DWA2 is a WD repeat-containing protein from Arabidopsis thaliana. Its binding site here spans strands and loops, mixing exposed aromatic rings with acidic and basic patches.

Target sequence: MQGGSSGIGYGLKYQARCISDVKADRDHTSFLTGTLSLKEENEVHLLRLSSGGSELLCEGLFSHPNEIWDLASSPFDQRIFSTVFSTGDSYGAAIWQIPEPYGQSNSSTLECVASLDAHVGKINCVLWCPSGNSDKLISMDEQNLVFWSLDSSKKSAEVLSKESAGMRHSLSGGAWNPHDVNSVAATSESSIQFWDLRTMKKNNSIERAHVRNVDYNLKREHILVSADDESGIHLWDLRKTKFPVQELPGHTHWTWAVRCNPEYEELILSVGTDSAVNLWFASASSEHKTSESPVEASRQRVNPLLNSYTDYEDSVYGLAWSSREPWIFASLSYDGRVVIESVKPFLPRR

The binder is a 115-residue nanobody, numbered sequentially rather than by an antibody scheme, and it starts as: QLQLVESGGGLVQAGGSLRLSCTASGQTYEMGWFRQGPGKEREFVARINPSGGSTGYADSVKGRFTISRDNAKNTLYLQMNSLKSEDTAVYYCAADGWTHYLDRWGKGTRVTVSS

Predicted starting complex, target first:
């Protein structure tokens, strides 16, 4: 197991749970993160990896009035992002705009572009439509899924549809299918549910308890990865979901998040409440077996774990690949420590 | 929905020890202890992550207090040693639920440290 710290660190002064890459930033590798402070006003940090890749610079520091439980950057506009937040006995989600000039170290006030005011209970996530020029969003509370159209110029969000998942389904999160914008996976206490946004109905499910996170493979159209509390990490071929096509061990405690690499289809990262980040090599999508010899097959089957990053002092909850530099990832532990790592040593030669 | 019940408070002489317990009615994630002394604001005491492998303490209690948890019993503990009069407070157990941080609180247990 690899020891020692080789990553680039950045410290938030407060606890934190969420980090997002700024996919729309085409000039720099950037991330957004936000704080959970009970007594102090909360903060959103815009972080940029330096040109030499040697440090993480705060390019924006913005006040946020509430505890930030989830944060997602718009895939189409580097200045636009969502937060899910709490004010004690109230919950909300909003869309924010970073003021101009973008990326010049400032602490200007964020502009609220829209409030997502269709939920009564606790909101768990906001998902951005991953393709097209669409300003479409999904927000989820424990029982409801709400589909939105955002108009940034009018500073409004319109409910396109709203549907209940049922009283016994505690929706906890999900992912938008990048290969079919009409399909969303939602996680719940007992299943992974697949919703058709044209009808707002569930059209398939995978029975699996305590799934915390799912992600779609960006290169393998039919592959979904899941993380659950009991069995670790599973890869699913969505054309035949009776059994997973591969299992990975995950973590020694809860696997909190799992992320497919946006460029290298075999690479998966996971983070957990065991204070570790694990890098996996997953080759299970192939109907074509690649084993040519017993020795090669034995080595491949023995150790899918490429590396374990263990220099954390708290649970790791946040995880984001850089879309601009797909060998770079950011992790976030609960104590507010952001760490940037490169997986270049583990990439196959091209 | 989630209920937290503290116990173990009481009167203790300075230099003494006391162990607080907090039993949760369901699954918990991040947990911690807070306290509120007479005429003071509530303050952080200690926290522990879901696995029990990571802990944190306020400076005023480091080396004297130890937080721990028994996940099989859904129970959080605070071992308090070398107690001082400044430790007199109502101690609150706090936990986040499935999707929320530290928005679940117990009713508190009183600790009084006499000289």
């Amino acid at each position: 197991m690899q020891g020692g710290s080789s990553g680039i660190g950045y410290g938030l002064k407060y606890q934190a749970r969420c980090i997002s890459d700024v996919k729309a930033d085409r000039d720099h590798t950037s991330f957004l993160t936000g704080t959970l402070s009970l007594k102090e006003e909360n903060e959103v940090h815009l972080l940029r990896l330096s040109s030499g890749g040697s440090e993480l610079l705060c390019e924006g520091l913005f006040s946020h009035p509430n505890e930030i439980w989830d944060l997602a950057s718009s895939p189409f506009d580097q200045r636009i992002f969502s937060t899910v937040f709490s004010t004690g006995d109230s919950y909300g989600a909003a869309i924010w705009q970073i003021p101009e000039p973008y990326g010049q170290s400032n602490s200007s006030t964020l502009e609220c572009v829209a409030s997502l005011d269709a939920h009564v209970g606790k909101i768990n996530c906001v998902l951005w439509c991953p393709s097209g020029n669409s300003d479409k969003l999904i927000s989820m509370d424990e029982q409801n899924l709400v589909f939105w159209s955002l108009d940034s110029s009018k500073k409004s969000a319109e409910v396109l549809s709203k549907e209940s998942a049922g009283m016994r389904h505690s929706l906890s999160g999900g992912a938008w299918n990048p290969h079919d914008v009409n399909s969303v996976a939602a996680t719940s206490e007992s299943s992974i549910q697949f919703w058709d946004l044209r009808t707002m109905k569930k059209n398939n499910s995978i029975e699996r308890a305590h799934v915390r996170n799912v992600d779609y493979n960006l290169k393998r159209e039919h592959i979904l990865v899941s993380a659950d509390d009991e069995s670790g990490i599973h890869l699913w071929d969505l054309r035949k979901t009776k059994f997973p096509v591969q299992e990975l061990p995950g973590h020694t405690h809860w696997t909190w998040a799992v992320r497919c690499n946006p460029e290298y289809e075999e690479l998966i990262l996971s983070v957990g409440t065991d204070s570790a980040v694990n890098l996996w090599f997953a080759s299970a999508s192939s109907e074509h077996k690649t084993s040519e010899s017993p020795v090669e097959a034995s080595r491949q089957r023995v150790n899918p774990l490429l590396n374990s990053y263990t220099d954390y002092e708290d649970s790791v909850y946040g995880l984001a690949w850089s879309s601009r530099e797909p060998w770079i990832f950011a992790s976030l532990s609960y104590d507010g420590r952001v760490v940037i790592e490169s997986v270049k040593p583990f990439l196959p030669r091209r | 929905q989630l209920q937290l019940v503290e116990s173990g408070g009481g009167l203790v002489q300075a230099g003494g020890s006391l162990r607080l317990s907090c039993t949760a009615s369901g699954q918990t994630y991040e947990m911690g202890w807070f306290r509120q002394g007479p005429g003071k604001e509530r303050e952080f005491v200690a926290r522990i992550n879901p696995s029990g492998g990571s802990t944190g303490y306020a400076d005023s209690v480091k080396g004297r207090f130890t937080i721990s948890r028994d996940n099989a019993k859904n129970t959080l503990y605070l071992q308090m040693n070398s107690l001082k009069s400044e430790d007199t407070a109502v101690y609150y157990c706090a936990a986040d639920g499935w999707t929320h941080y530290l928005d679940r609180w117990g009713k508190g247990t009183r600790v009084t440290v006499s000289s």

All structures and binding effects are computed estimates that only experiments could confirm.

The first mutant, T99->H, replaces a binder threonine resting against target N124. It probably brings a large loss in affinity. No reliable pose emerges, so crowding by the larger ring is only a guess.

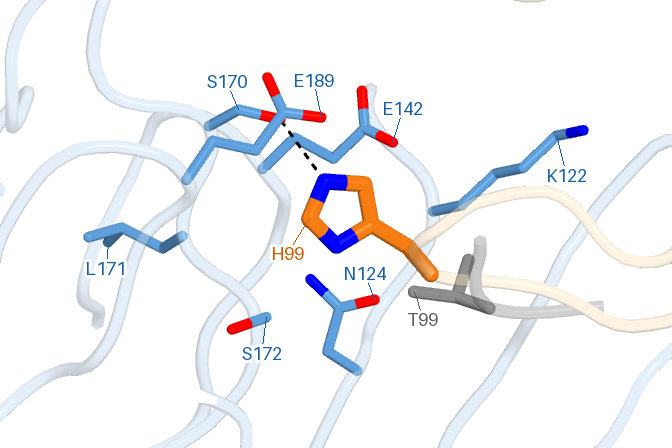
T99->H near target N124 and E142, with the old side chain gray, the new one orange and target residues blue. These views use one predicted model apiece and draw its polar contacts as dashes; some don't hold up in repeat predictions, and the text doesn't count them.

P50->T replaces a proline lying against target W254 and T273. Predicted binding is far worse than that of the start. The binder cannot be placed with confidence; proline's shape or backbone rigidity may matter here.

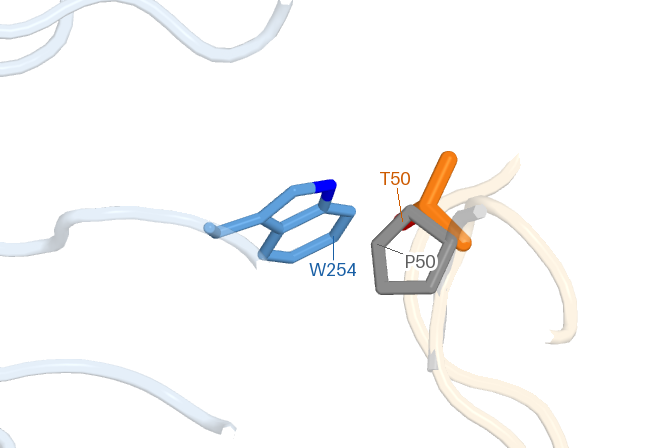
P50->T beside target W254, with the old binder laid onto the new pose.

G56->H adds a side chain where the binder has no steady contact. The predicted effect is favorable, making this the best design so far. Histidine lies against target E313 and D314, hydrogen bonding to D314 and the E313 backbone, while binder R47 gains contact with target Q15. A hydrogen-bond donor plausibly suits this acidic loop.

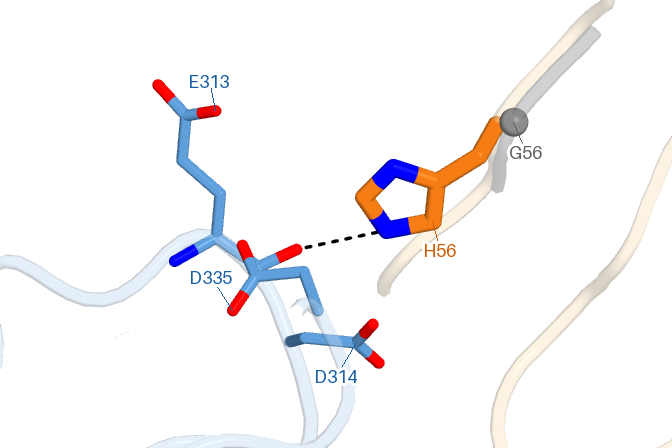
G56->H near target E313, D314 and D335.

P50->Q puts glutamine in place of the proline touching target W254 and T273. The mutant likely ranks far below the best design so far. Its pose is uncertain, but two unsuccessful polar replacements suggest a need for proline's compact, nonpolar ring.

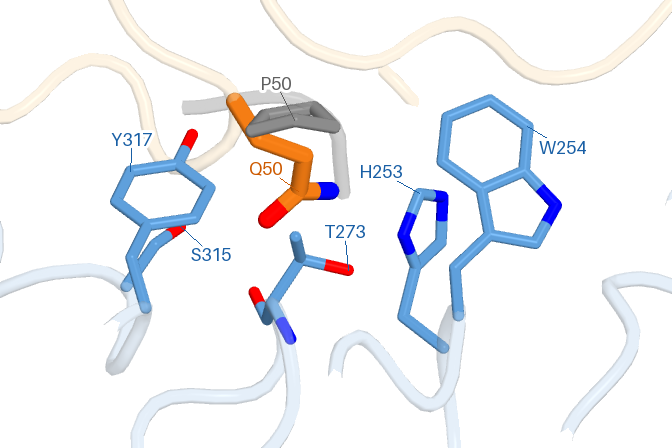
P50->Q near target H253, W254 and T273.

H56->A removes the ring that engages target E313 and D314. Affinity probably falls steeply, and no dependable pose is found. Alanine cannot make histidine's side-chain hydrogen bonds, but neither can the original glycine, so this only partly explains the drop.

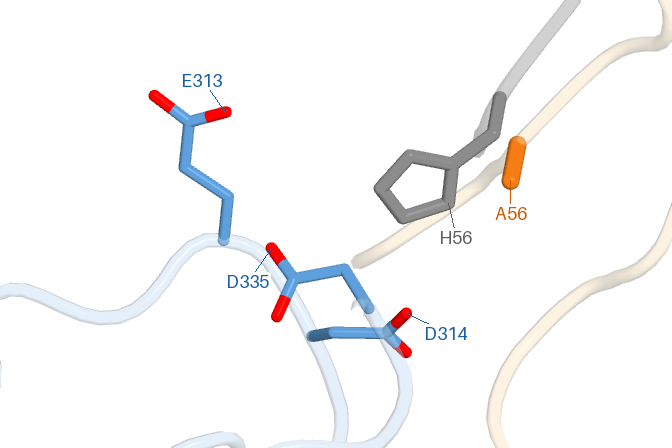
H56->A near target E313, D314 and D335.

R47->H replaces an arginine that forms a salt bridge with target D314 and touches Q15 and Y334. Modelled binding is much worse than that of the best design so far. The pose is unresolved, though a shorter, mostly neutral histidine would presumably lose the bridge.

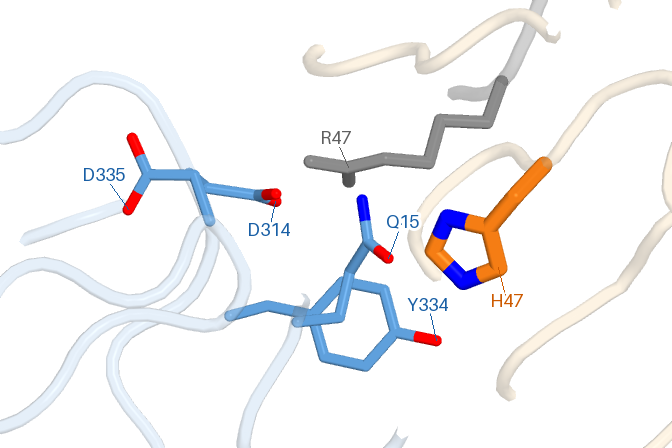
R47->H near target Q15, D314 and Y334.

R104->W changes an arginine that sits close to another positive charge, target K122. The computed effect is strongly favorable, and the substitution is carried forward. Tryptophan makes no steady target contact, so relief of repulsion is a likely reason. Elsewhere, binder W98 reaches target S170, while binder T99 and H100 gain hydrogen bonds to target N124 and the I123 backbone, respectively.

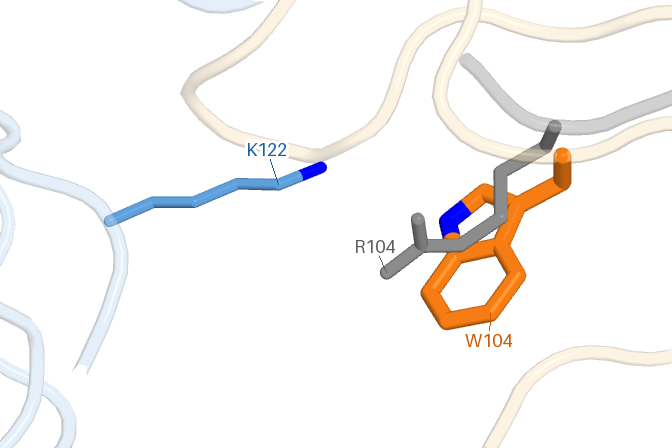
R104->W near target K122.

R47->Y + D96->E alters both the arginine paired with target D314 and an aspartate that pairs with target R17, touches W69 and hydrogen bonds to Y334. This mutant likely ranks far below the best design so far. Tyrosine still touches target Q15 and Y334 but offers D314 only a hydrogen bond. Glutamate keeps the R17 bridge and loses the Y334 bond. The missing charge at position 47 may be responsible, though neither substitution is isolated.

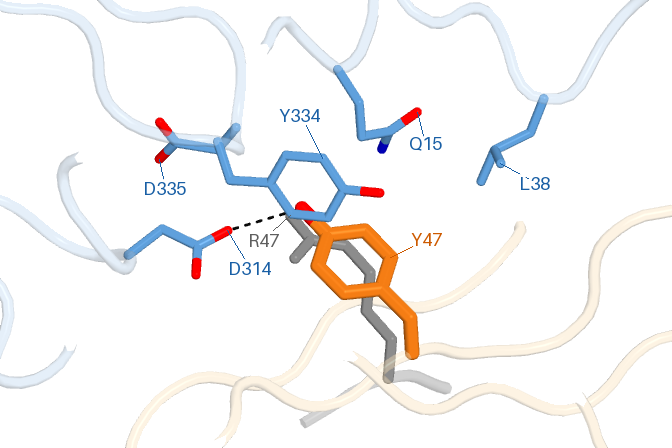
R47->Y near target Q15, D314 and Y334.

H100->Q replaces a histidine that touches target S86, K122 and N124 and hydrogen bonds to the I123 backbone. The probable result is a loss in affinity. Glutamine instead touches target W69 and bonds to the W69 and N124 backbones, while binder D96 loses its bond to target Y334. The new bonds apparently do not make up for the lost contacts.

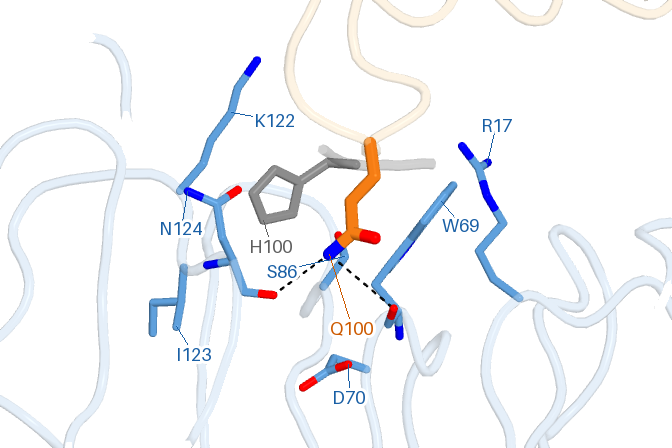
H100->Q near target W69, I123 and N124.

S54->Y + D96->F replaces a serine hydrogen bonded to target S275 and the aspartate paired with target R17. Predicted binding is far poorer than that of the best design so far. The pose shifts, with tyrosine against target E313 and D314 and phenylalanine finding no steady partner. Lost polar contacts or added bulk at either position could be the cause.

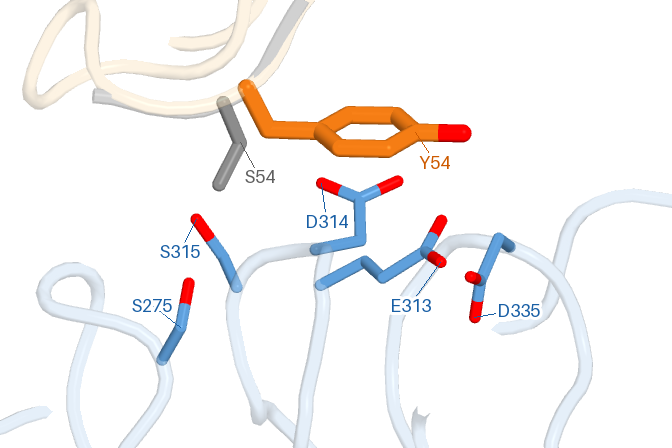
S54->Y near target S275, E313 and D314.

Q27->R + D96->E changes a glutamine resting on target W254 and the aspartate contacting target R17, W69 and Y334. The expected effect is favorable, and both substitutions are kept. Arginine retains W254, adds target H210 and forms salt bridges with D229 and E230, while glutamate holds only the R17 bridge. The new charge pairs are a plausible source of the gain, although the arginine is not tested alone.

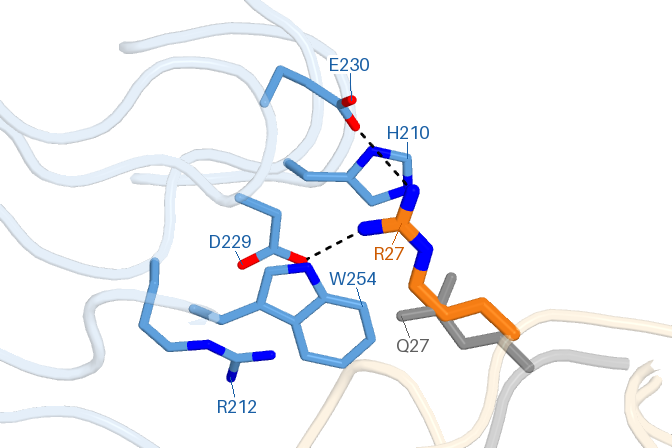
Q27->R near target H210, D229, E230 and W254.

E96->Q + H100->I removes the charge facing target R17 and a histidine that now touches target W69 and N124, bonding to the latter's backbone. The mutant likely ranks alongside the best design so far and is not carried forward. Glutamine only grazes target R17 and W256, while isoleucine keeps histidine's packing without its hydrogen bond. The bridge and bond may be dispensable, or the substitutions may offset each other.

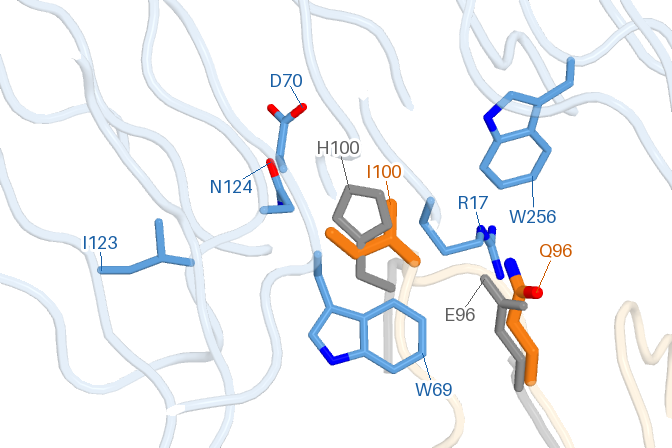
E96->Q + H100->I near target R17, W69 and N124.

Y101->L replaces a tyrosine nestled among target W69, S86, Y91, K122 and I123 and hydrogen bonded to the I123 backbone. Affinity probably drops. Leucine touches only W69 and Y91, suggesting that it is too small for this spot and misses the hydrogen bond.

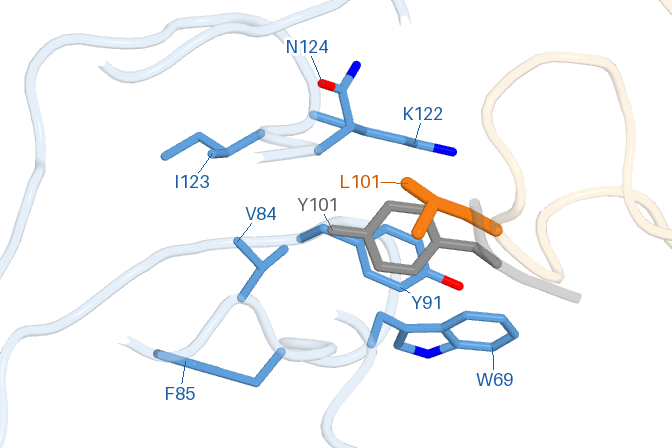
Y101->L near target W69, Y91, K122 and I123.

W98->R replaces a tryptophan spread across target S170, S172, S188, E189, H210, V211 and R212. Computed binding is worse than that of the best design so far. Arginine forms a salt bridge with target E142 and touches E189, which seemingly cannot replace the broad packing of the ring.

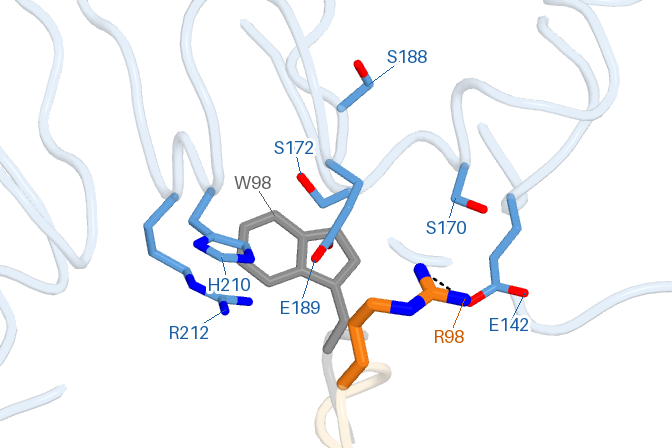
W98->R near target E142, S170, E189 and R212.

The best design overall carries Q27->R + G56->H + D96->E + R104->W and is predicted to bind far better than the start, with a confidently modelled interface.

Final sequence: QLQLVESGGGLVQAGGSLRLSCTASGRTYEMGWFRQGPGKEREFVARINPSGGSTHYADSVKGRFTISRDNAKNTLYLQMNSLKSEDTAVYYCAAEGWTHYLDWWGKGTRVTVSS

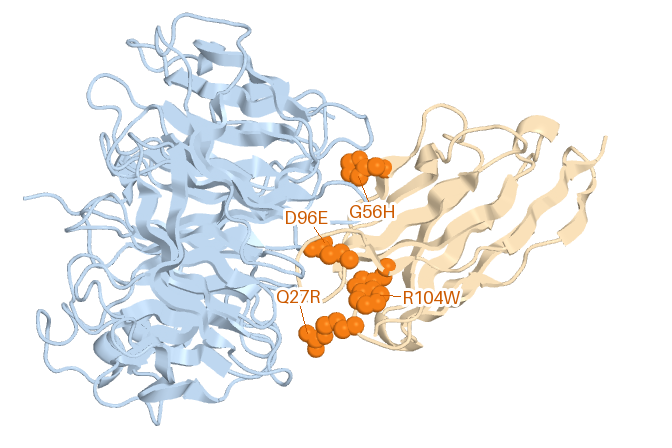
The final complex, with the target pale blue, the binder pale orange and side chains that differ from the start as orange spheres.

The predictions favor a binder that complements DWA2's charges: arginine at 47 and histidine at 56 facing target D314, probably arginine at 27 facing target D229 and E230, and an uncharged residue such as tryptophan at 104 in place of the arginine near target K122. They also favor large aromatics at binder positions 98 and 101, proline at 50 and threonine over histidine at 99. Position 96 accepts either acid opposite target R17, and tolerates glutamine when isoleucine replaces histidine at 100. The changes to avoid are polar replacements at 50, alanine at 56, glutamine at 100, aromatics at 54 and 96 together, loss of the charge at 47, and trading broad ring packing for a salt bridge at 98.